Client: The target is phospholipase A2 inhibitor CNF from Crotalus durissus terrificus.

Target sequence: RSCDFCHNIGKDCDGYEEECSSPEDVCGKVLLEISSASLSVRTVHKNCFSSSICKLGQFDVNIGHHSYIRGRINCCEKELCEDQPFPGLPLSKPNGYYCPGAIGLFTKDSTEYEAICKGTETKCINIVGHRYEQFPGDISYNLKGCVSSCPLLSLSNATFEQNRNYLEKVECKDAIRLASL

Starting binder: MTEEEKKLERKKKYSLEDFREMMTITISWLVMLLLAERKYLKRKRAIEAAGNDKELLKEAYEEFQKRLKELAEEYNEDMKELMKKGRKWRKE

Backbone model:
């Protein structure tokens, strides 16, 4: 099977078409939408995917304060694949759960707040990650919020200089029920 | 480099490990984008409170936009490196 291979910041990407390495692989597309008060960004990735990746479907990360990622994985043959739009911003509603929310450089610049979970976001995630920059070096960060799925944000081995981004901690717990009064 | 070697280097399949690395790169990028936004909004509000100097507001916005462009270039470079690594590992 022949599939497109590309990535881009945008709604679509152009790259090259190539045959998959395995006959069980299918063509697929990952669309990420990042939104906040003053940001609206999409990224797209096309590749050959295994069925295990295709079964992931949709995943959401909600950081609170109108900041979120929505991810969608569509796998199909080219002729049979239909693009599905992401749900719009107003499609996700509070679901009665909350999690600690946070984003910042490790410990000193981050204050926790209550992130109101929406839609299918029934887990809380706590990520400590690292990004290497030539200047100023290792940047550690913390991200907390509501998520719909935990399995794909697992610890990676430290990939130091080879992969300037790595995760030190990924914790996932059930979301906290809001006190209904 | 032969045409066959170029095709082999371009053959790529997202394994679960590659997808996890893609997500790690994307999460790192998201954090940096949102921190840049937070810095910009804090600076913007301080300028507004201090007298709403239009030139300072313009400078703050332009600095923010410059930072966003830098982060996008880094993201694209990280993704290119991921694709290269996948090809090398596939030869094994």
């Amino acid at each position: 099977r022949s599939c497109d291979f590309c990535h881009n910041i945008g709604k679509d990407c152009d790259g090259y078409e190539e045959e998959c390495s395995s006959p069980e692989d299918v063509c697929g597309k990952v669309l990420l939408e990042i939104s906040s008060a003053s940001l609206s960004v999409r990224t797209v990735h096309k590749n050959c995917f295994s069925s295990s990746i295709c079964k992931l479907g949709q995943f959401d990360v909600n950081i609170g304060h109108h900041s979120y990622i929505r991810g969608r994985i569509n796998c199909c043959e080219k002729e049979l694949c239909e693009d599905q739009p992401f749900p719009g911003l107003p499609l996700s509603k509070p679901n009665g759960y909350y999690c600690p929310g946070a984003i910042g450089l490790f410990t000193k610049d981050s204050t926790e707040y209550e992130a109101i979970c929406k839609g299918t976001e029934t887990k809380c995630i706590n990520i400590v990650g690292h990004r290497y920059e030539q200047f100023p070096g290792d940047i550690s960060y913390n991200l907390k919020g509501c998520v719909s799925s935990c399995p794909l944000l697992s610890l990676s081995n430290a990939t130091f200089e080879q992969n300037r981004n790595y995760l030190e901690k990924v914790e996932c717990k059930d979301a906290i029920r809001l006190a209904s009064l | 480099m032969t045409e066959e070697e170029k095709k082999l280097e371009r053959k790529k399949k997202y394994s679960l490990e590659d997808f996890r690395e893609m997500m790690t790169i994307t999460i790192s990028w998201l954090v940096m984008l949102l921190l840049a936004e937070r810095k910009y909004l804090k600076r913007k509000r301080a300028i507004e409170a201090a007298g709403n100097d239009k030139e300072l507001l313009k400078e703050a916005y332009e600095e923010f936009q410059k930072r966003l462009k830098e982060l996008a270039e880094e993201y694209n470079e990280d993704m290119k490196e991921l694709m290269k690594k996948g090809r090398k590992w596939r030869k094994e």

Consultant: All structures and outcomes here are computed predictions, with no experimental check.

Client: Round one is E37D, in the binder's first helix. E37 hydrogen-bonds to the target's S36, S38 and L39 backbone.

Consultant: It ranks slightly better and becomes the reference. D37 keeps both serines and trades the L39 backbone bond for one to target A37. The shorter acid probably fits this turn more closely.

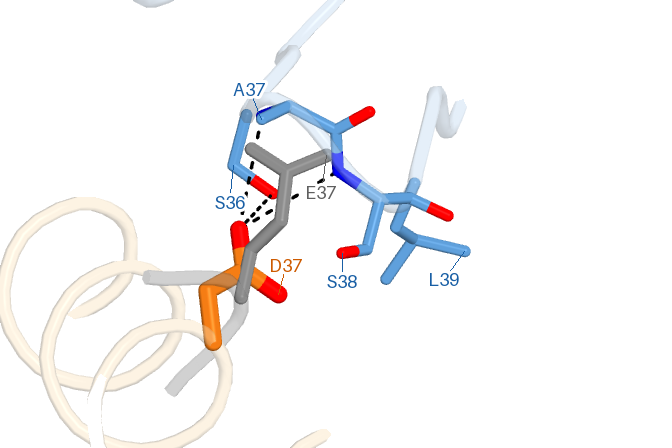
E37D beside target S36 to L39, with the old side chain gray, the new orange and target residues blue. Dashes in these pictures mark polar contacts in a single prediction; the text counts only contacts that most of the models share.

Client: What about M83T+R87I, in the second helix? M83 touches target F5 and C6; R87 bonds to Y16 and E18.

Consultant: The ranking hardly moves, so the reference stays. T83 only grazes target H45 and I87 has no lasting partner, suggesting the old contacts are dispensable.

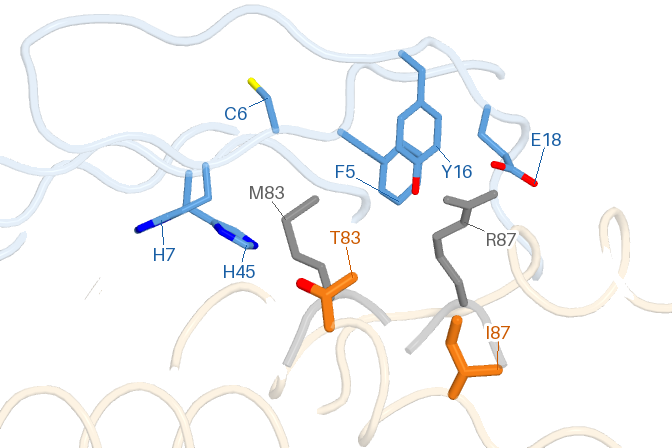
M83T+R87I near target F5, C6, Y16 and E18.

Client: And R90N? R90, near the binder's end, lies against target F5 and S21 and hydrogen-bonds to N47.

Consultant: Predicted binding is similar, and the change is dropped. N90 hydrogen-bonds to target E18, which may compensate.

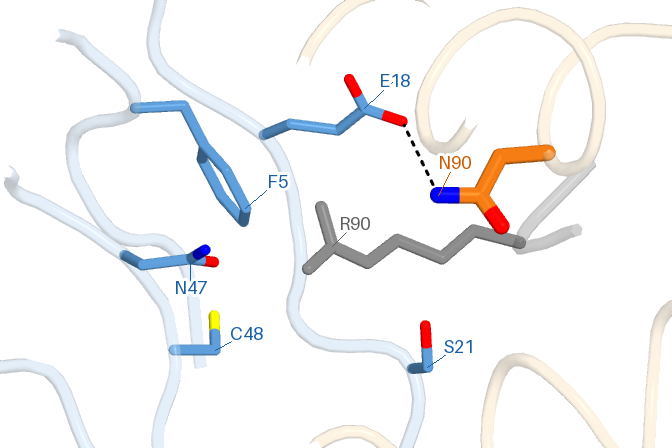
R90N near target F5, E18, S21 and N47.

Client: Next is D37E+L41F. D37 holds the target's S36 to S38 turn, while L41 has no regular contact.

Consultant: This pair ranks worse. E37 loses the target's A37 backbone, and F41 rests on S38. The longer acid may be responsible, as round one suggests, but F41 could contribute.

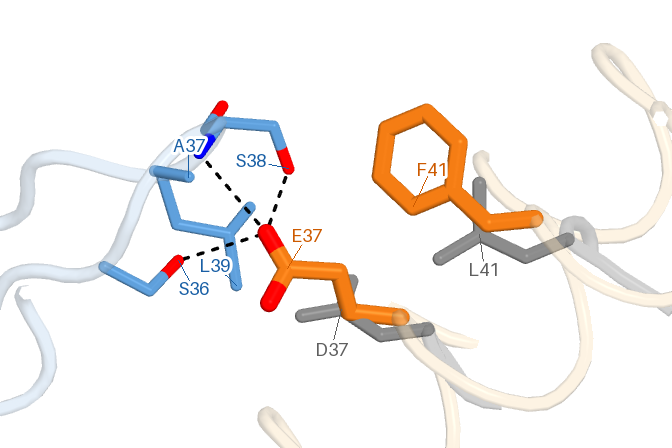
D37E+L41F beside target S36 to L39.

Client: R38E reverses a charge that sits against target L105.

Consultant: It ranks about level and is not kept. E38 scarcely reaches L105. The arginine has no salt bridge to lose, perhaps explaining the tolerance.

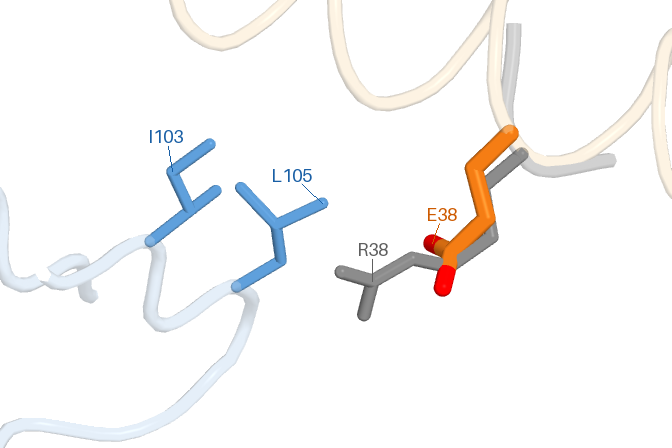
R38E near target I103 and L105.

Client: How does M79S+R87H fare? M79 touches target H7, and R87 engages Y16 and E18.

Consultant: Predicted binding barely changes, and the reference stands. S79 hydrogen-bonds to target H7 and H87 to E18, so smaller polar groups seem adequate.

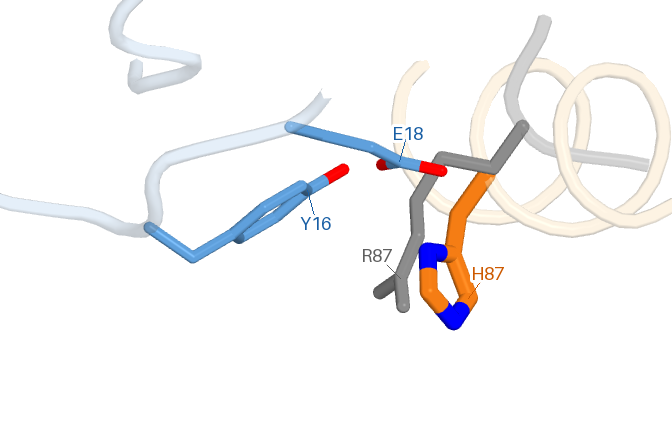
R87H beside target Y16 and E18.

Client: And T26Y+R90V? T26, midway along the first helix, meets target I34 and I69; R90 reaches F5, S21 and N47.

Consultant: Together they are predicted to weaken binding. Y26 lies against target L32 and T43, V90 makes no stable contact, and the binder shifts. Tyrosine may be too bulky here, though neither change is tested alone.

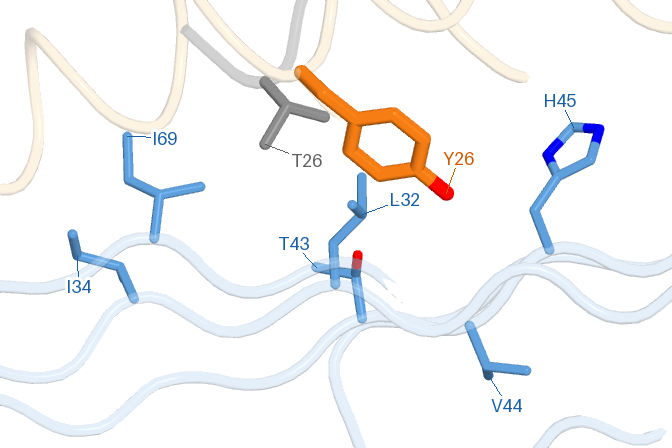
T26Y among target L32, I34, T43 and I69.

Client: Then comes M32F+D37E. M32 touches target R131, E133 and I139, and D37 bonds to the serine turn.

Consultant: The design is predicted to bind worse. F32 picks up target L105 and Y141, but E37 loses the bond to the S38 side chain. The binder moves, and its F19 leaves target F59. Extra size at either position could disturb the fit.

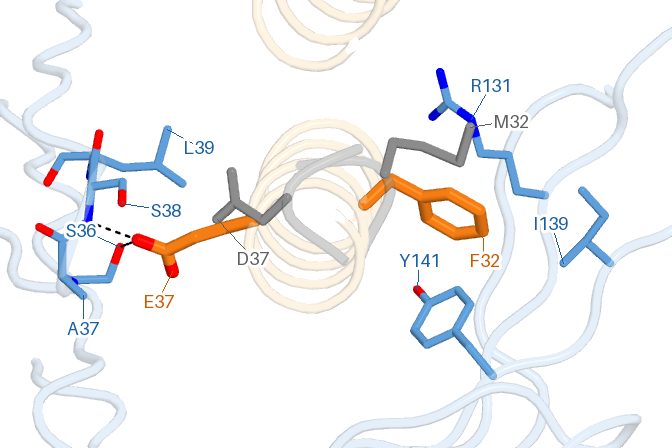
M32F+D37E with target S36 to L39, R131, I139 and Y141.

Client: What of D37N+M79T? D37 faces that same turn, and M79 leans on target H7.

Consultant: It ranks worse. T79 hydrogen-bonds to target H7, while N37 keeps its S38 bond but loses S36 and the backbone, and the binder shifts. Since serine is tolerated at 79, I suspect N37: a carboxylate accepts hydrogen bonds better than an amide.

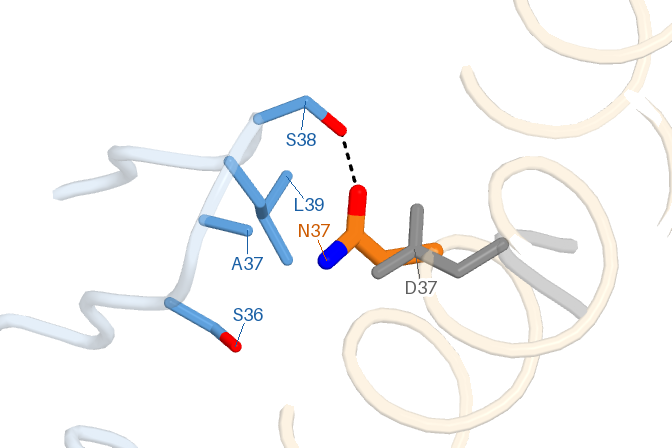
D37N beside target S36 to L39.

Client: Next, L16Y+S28E. L16 brushes target I53 and L152; S28 hydrogen-bonds to R131 and N165.

Consultant: These changes are predicted to diminish binding. Y16 bonds to the target's L155 backbone, and E28 forms a salt bridge with R131 but loses N165. The binder resettles, pulling its F19 and M23 off target F59. Either larger side chain may cost more in fit than its new bond repays.

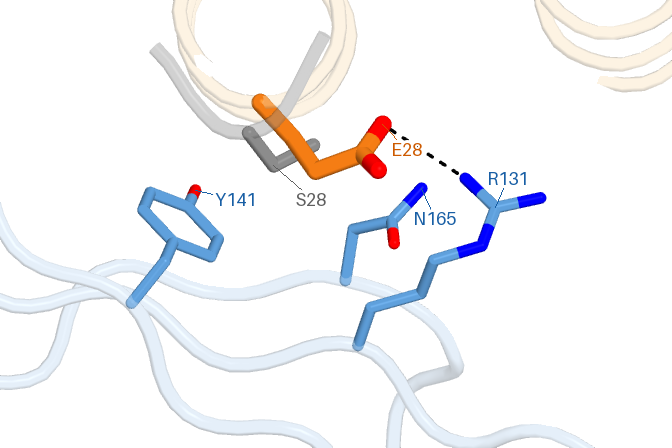
S28E near target R131, Y141 and N165.

Client: What does R87Y do alone? The arginine pairs with target E18 and bonds to Y16.

Consultant: It leaves the ranking much the same and is not adopted. Y87 lies against both and hydrogen-bonds to E18, plausibly an even trade.

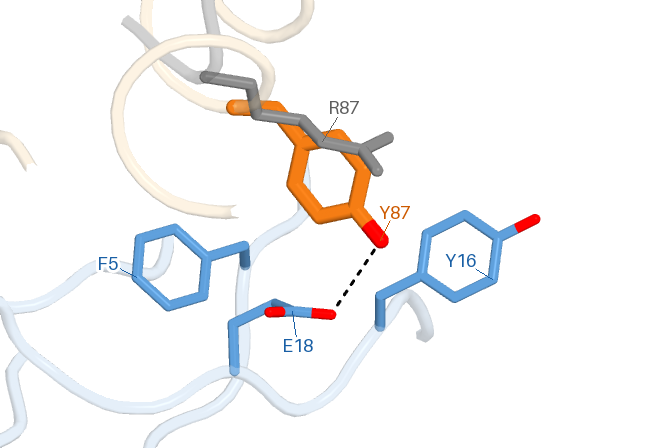
R87Y near target F5, Y16 and E18.

Client: And R20W+Y75S? R20 hydrogen-bonds to target S154, while Y75, on the second helix, covers H7, I9 and T43.

Consultant: The result is roughly a tie, so the reference holds. The binder shifts, W20 meets target L155, F160, L167 and V170, and S75 loses touch. A hydrophobic gain may offset a loss, or neither may matter much.

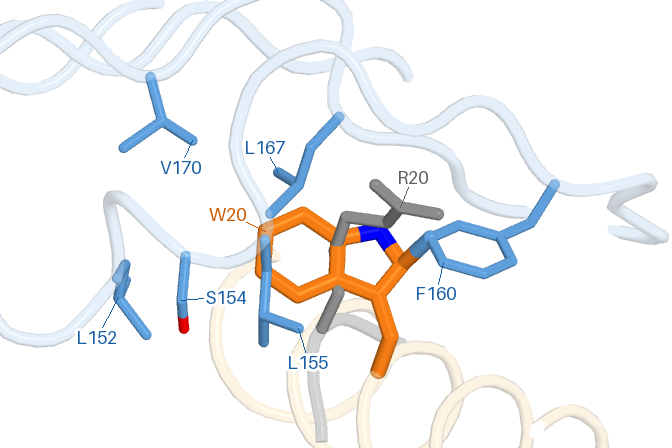
R20W among target S154, L155, F160, L167 and V170.

Client: Now S15Q+R20K, both in the first helix. S15 hydrogen-bonds to target S50, and R20 to S154.

Consultant: This pair is predicted to strengthen binding and joins D37 in the reference. Q15 bonds to the backbone of target C48, and K20 to that of L155, while binder F19 gains target F49. Glutamine's longer reach may help, but the credit cannot be divided.

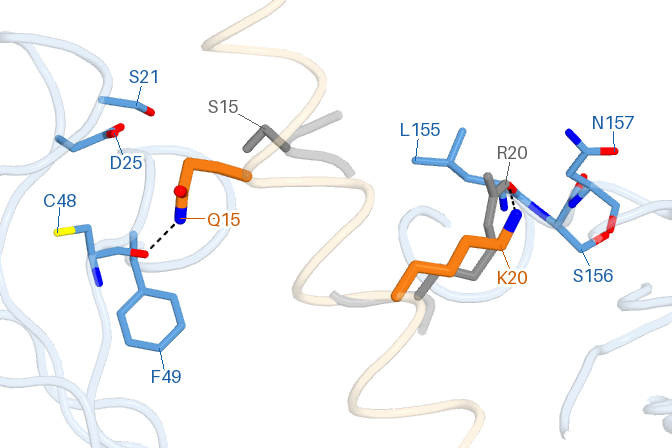
S15Q+R20K near target C48, F49, L155 and S156.

Client: How about R87Y+R90I? Both arginines now form salt bridges with target E18 and contact Y16.

Consultant: It ranks worse than the new reference. Y87 hydrogen-bonds to target Y16 and I90 touches S21, but neither offers E18 a positive charge. Each arginine is replaceable separately in earlier rounds, so the cost may come from losing both, or from a branched hydrophobic residue at 90.

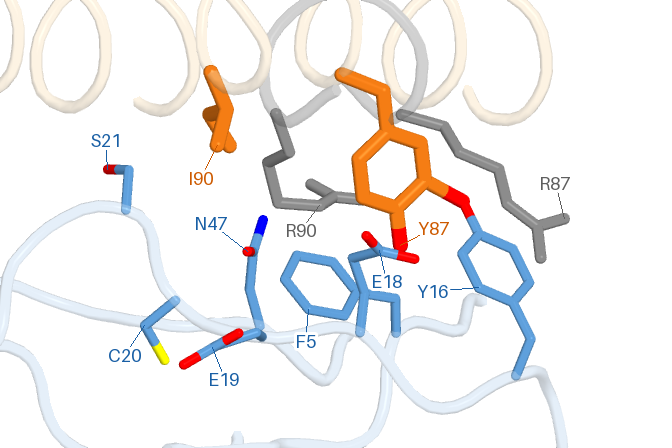
R87Y+R90I near target F5, Y16, E18 and S21.

Client: Next is K20R+L30F. K20 bonds to the target's L155 backbone, and L30 sits against I34 and I69.

Consultant: The design is predicted to bind slightly better, and both changes carry forward. R20 touches target L155 without the hydrogen bond. F30 keeps leucine's partners and adds target I63, S67, Y68 and L143. The ring probably fills this largely hydrophobic pocket more fully, although its effect is not isolated.

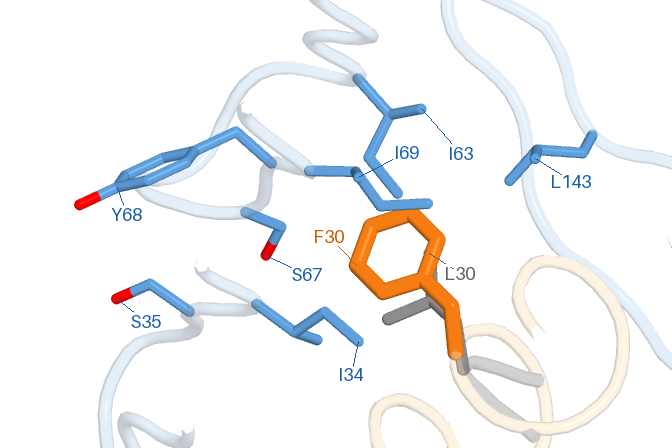
L30F among target I34, I63, S67, Y68, I69 and L143.

Client: And L33M+Y75S? L33 touches target L39; Y75 contacts I9 and T43 and hydrogen-bonds to H45.

Consultant: There is little predicted difference, and the reference stays. M33 additionally reaches target I34, while S75 again has no lasting contact. The tyrosine seems expendable, unless its partner change compensates each time.

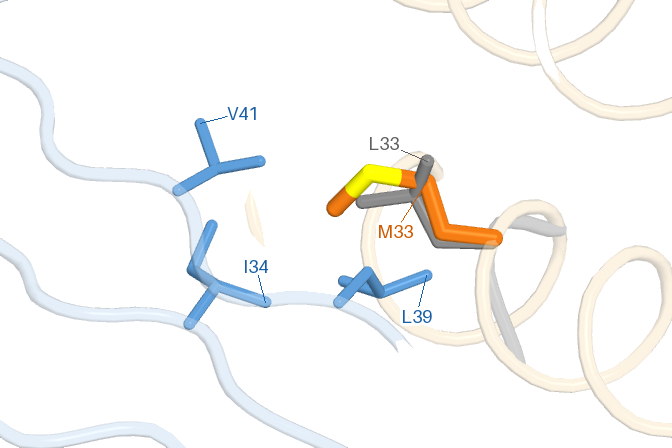
L33M near target I34, L39 and V41.

Client: What about K12R? K12, early in the first helix, makes a salt bridge with target E24.

Consultant: It ranks about the same and is left out. R12 keeps that bridge, so either positive side chain appears to serve.

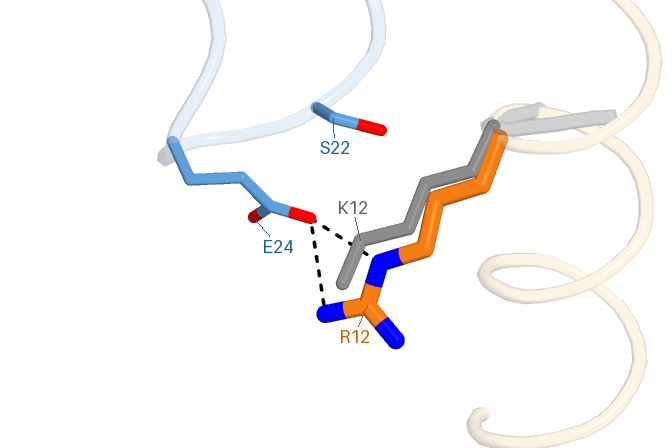
K12R near target S22 and E24.

Client: Which design is best overall?

Consultant: The one carrying S15Q+L30F+E37D, with position 20 back at arginine. It ranks far better than the start, and its interface is predicted with confidence.

Final binder: MTEEEKKLERKKKYQLEDFREMMTITISWFVMLLLADRKYLKRKRAIEAAGNDKELLKEAYEEFQKRLKELAEEYNEDMKELMKKGRKWRKE

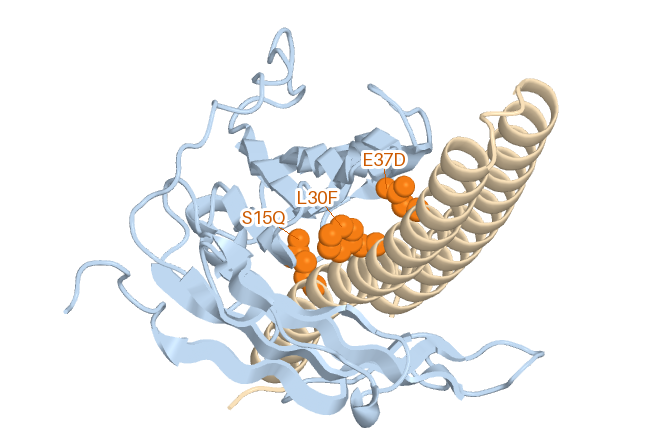
The final complex, with the target pale blue, the binder pale orange and side chains that differ from the start as orange spheres.

Client: What does this target want from a binder?

Consultant: The predictions favor a hydrophobic face on the first helix, where binder F19, M23, I27, W29, F30 and V31 lie mostly against the target's strands, with room for an aromatic ring at 30. Polar residues complete that face: aspartate at 37 for the target's S36 to S38 turn, glutamine at 15 for the C48 backbone, and a small serine at 28 for R131 and N165. Only the aspartate's advantage is shown by a single change.

The second helix is more forgiving, though the predictions favor keeping an arginine at 87 or 90 near target E18. They lean against glutamate or asparagine at 37, bulkier residues at 26, 28 and 32, and valine or isoleucine at 90, with most of that evidence coming from paired changes.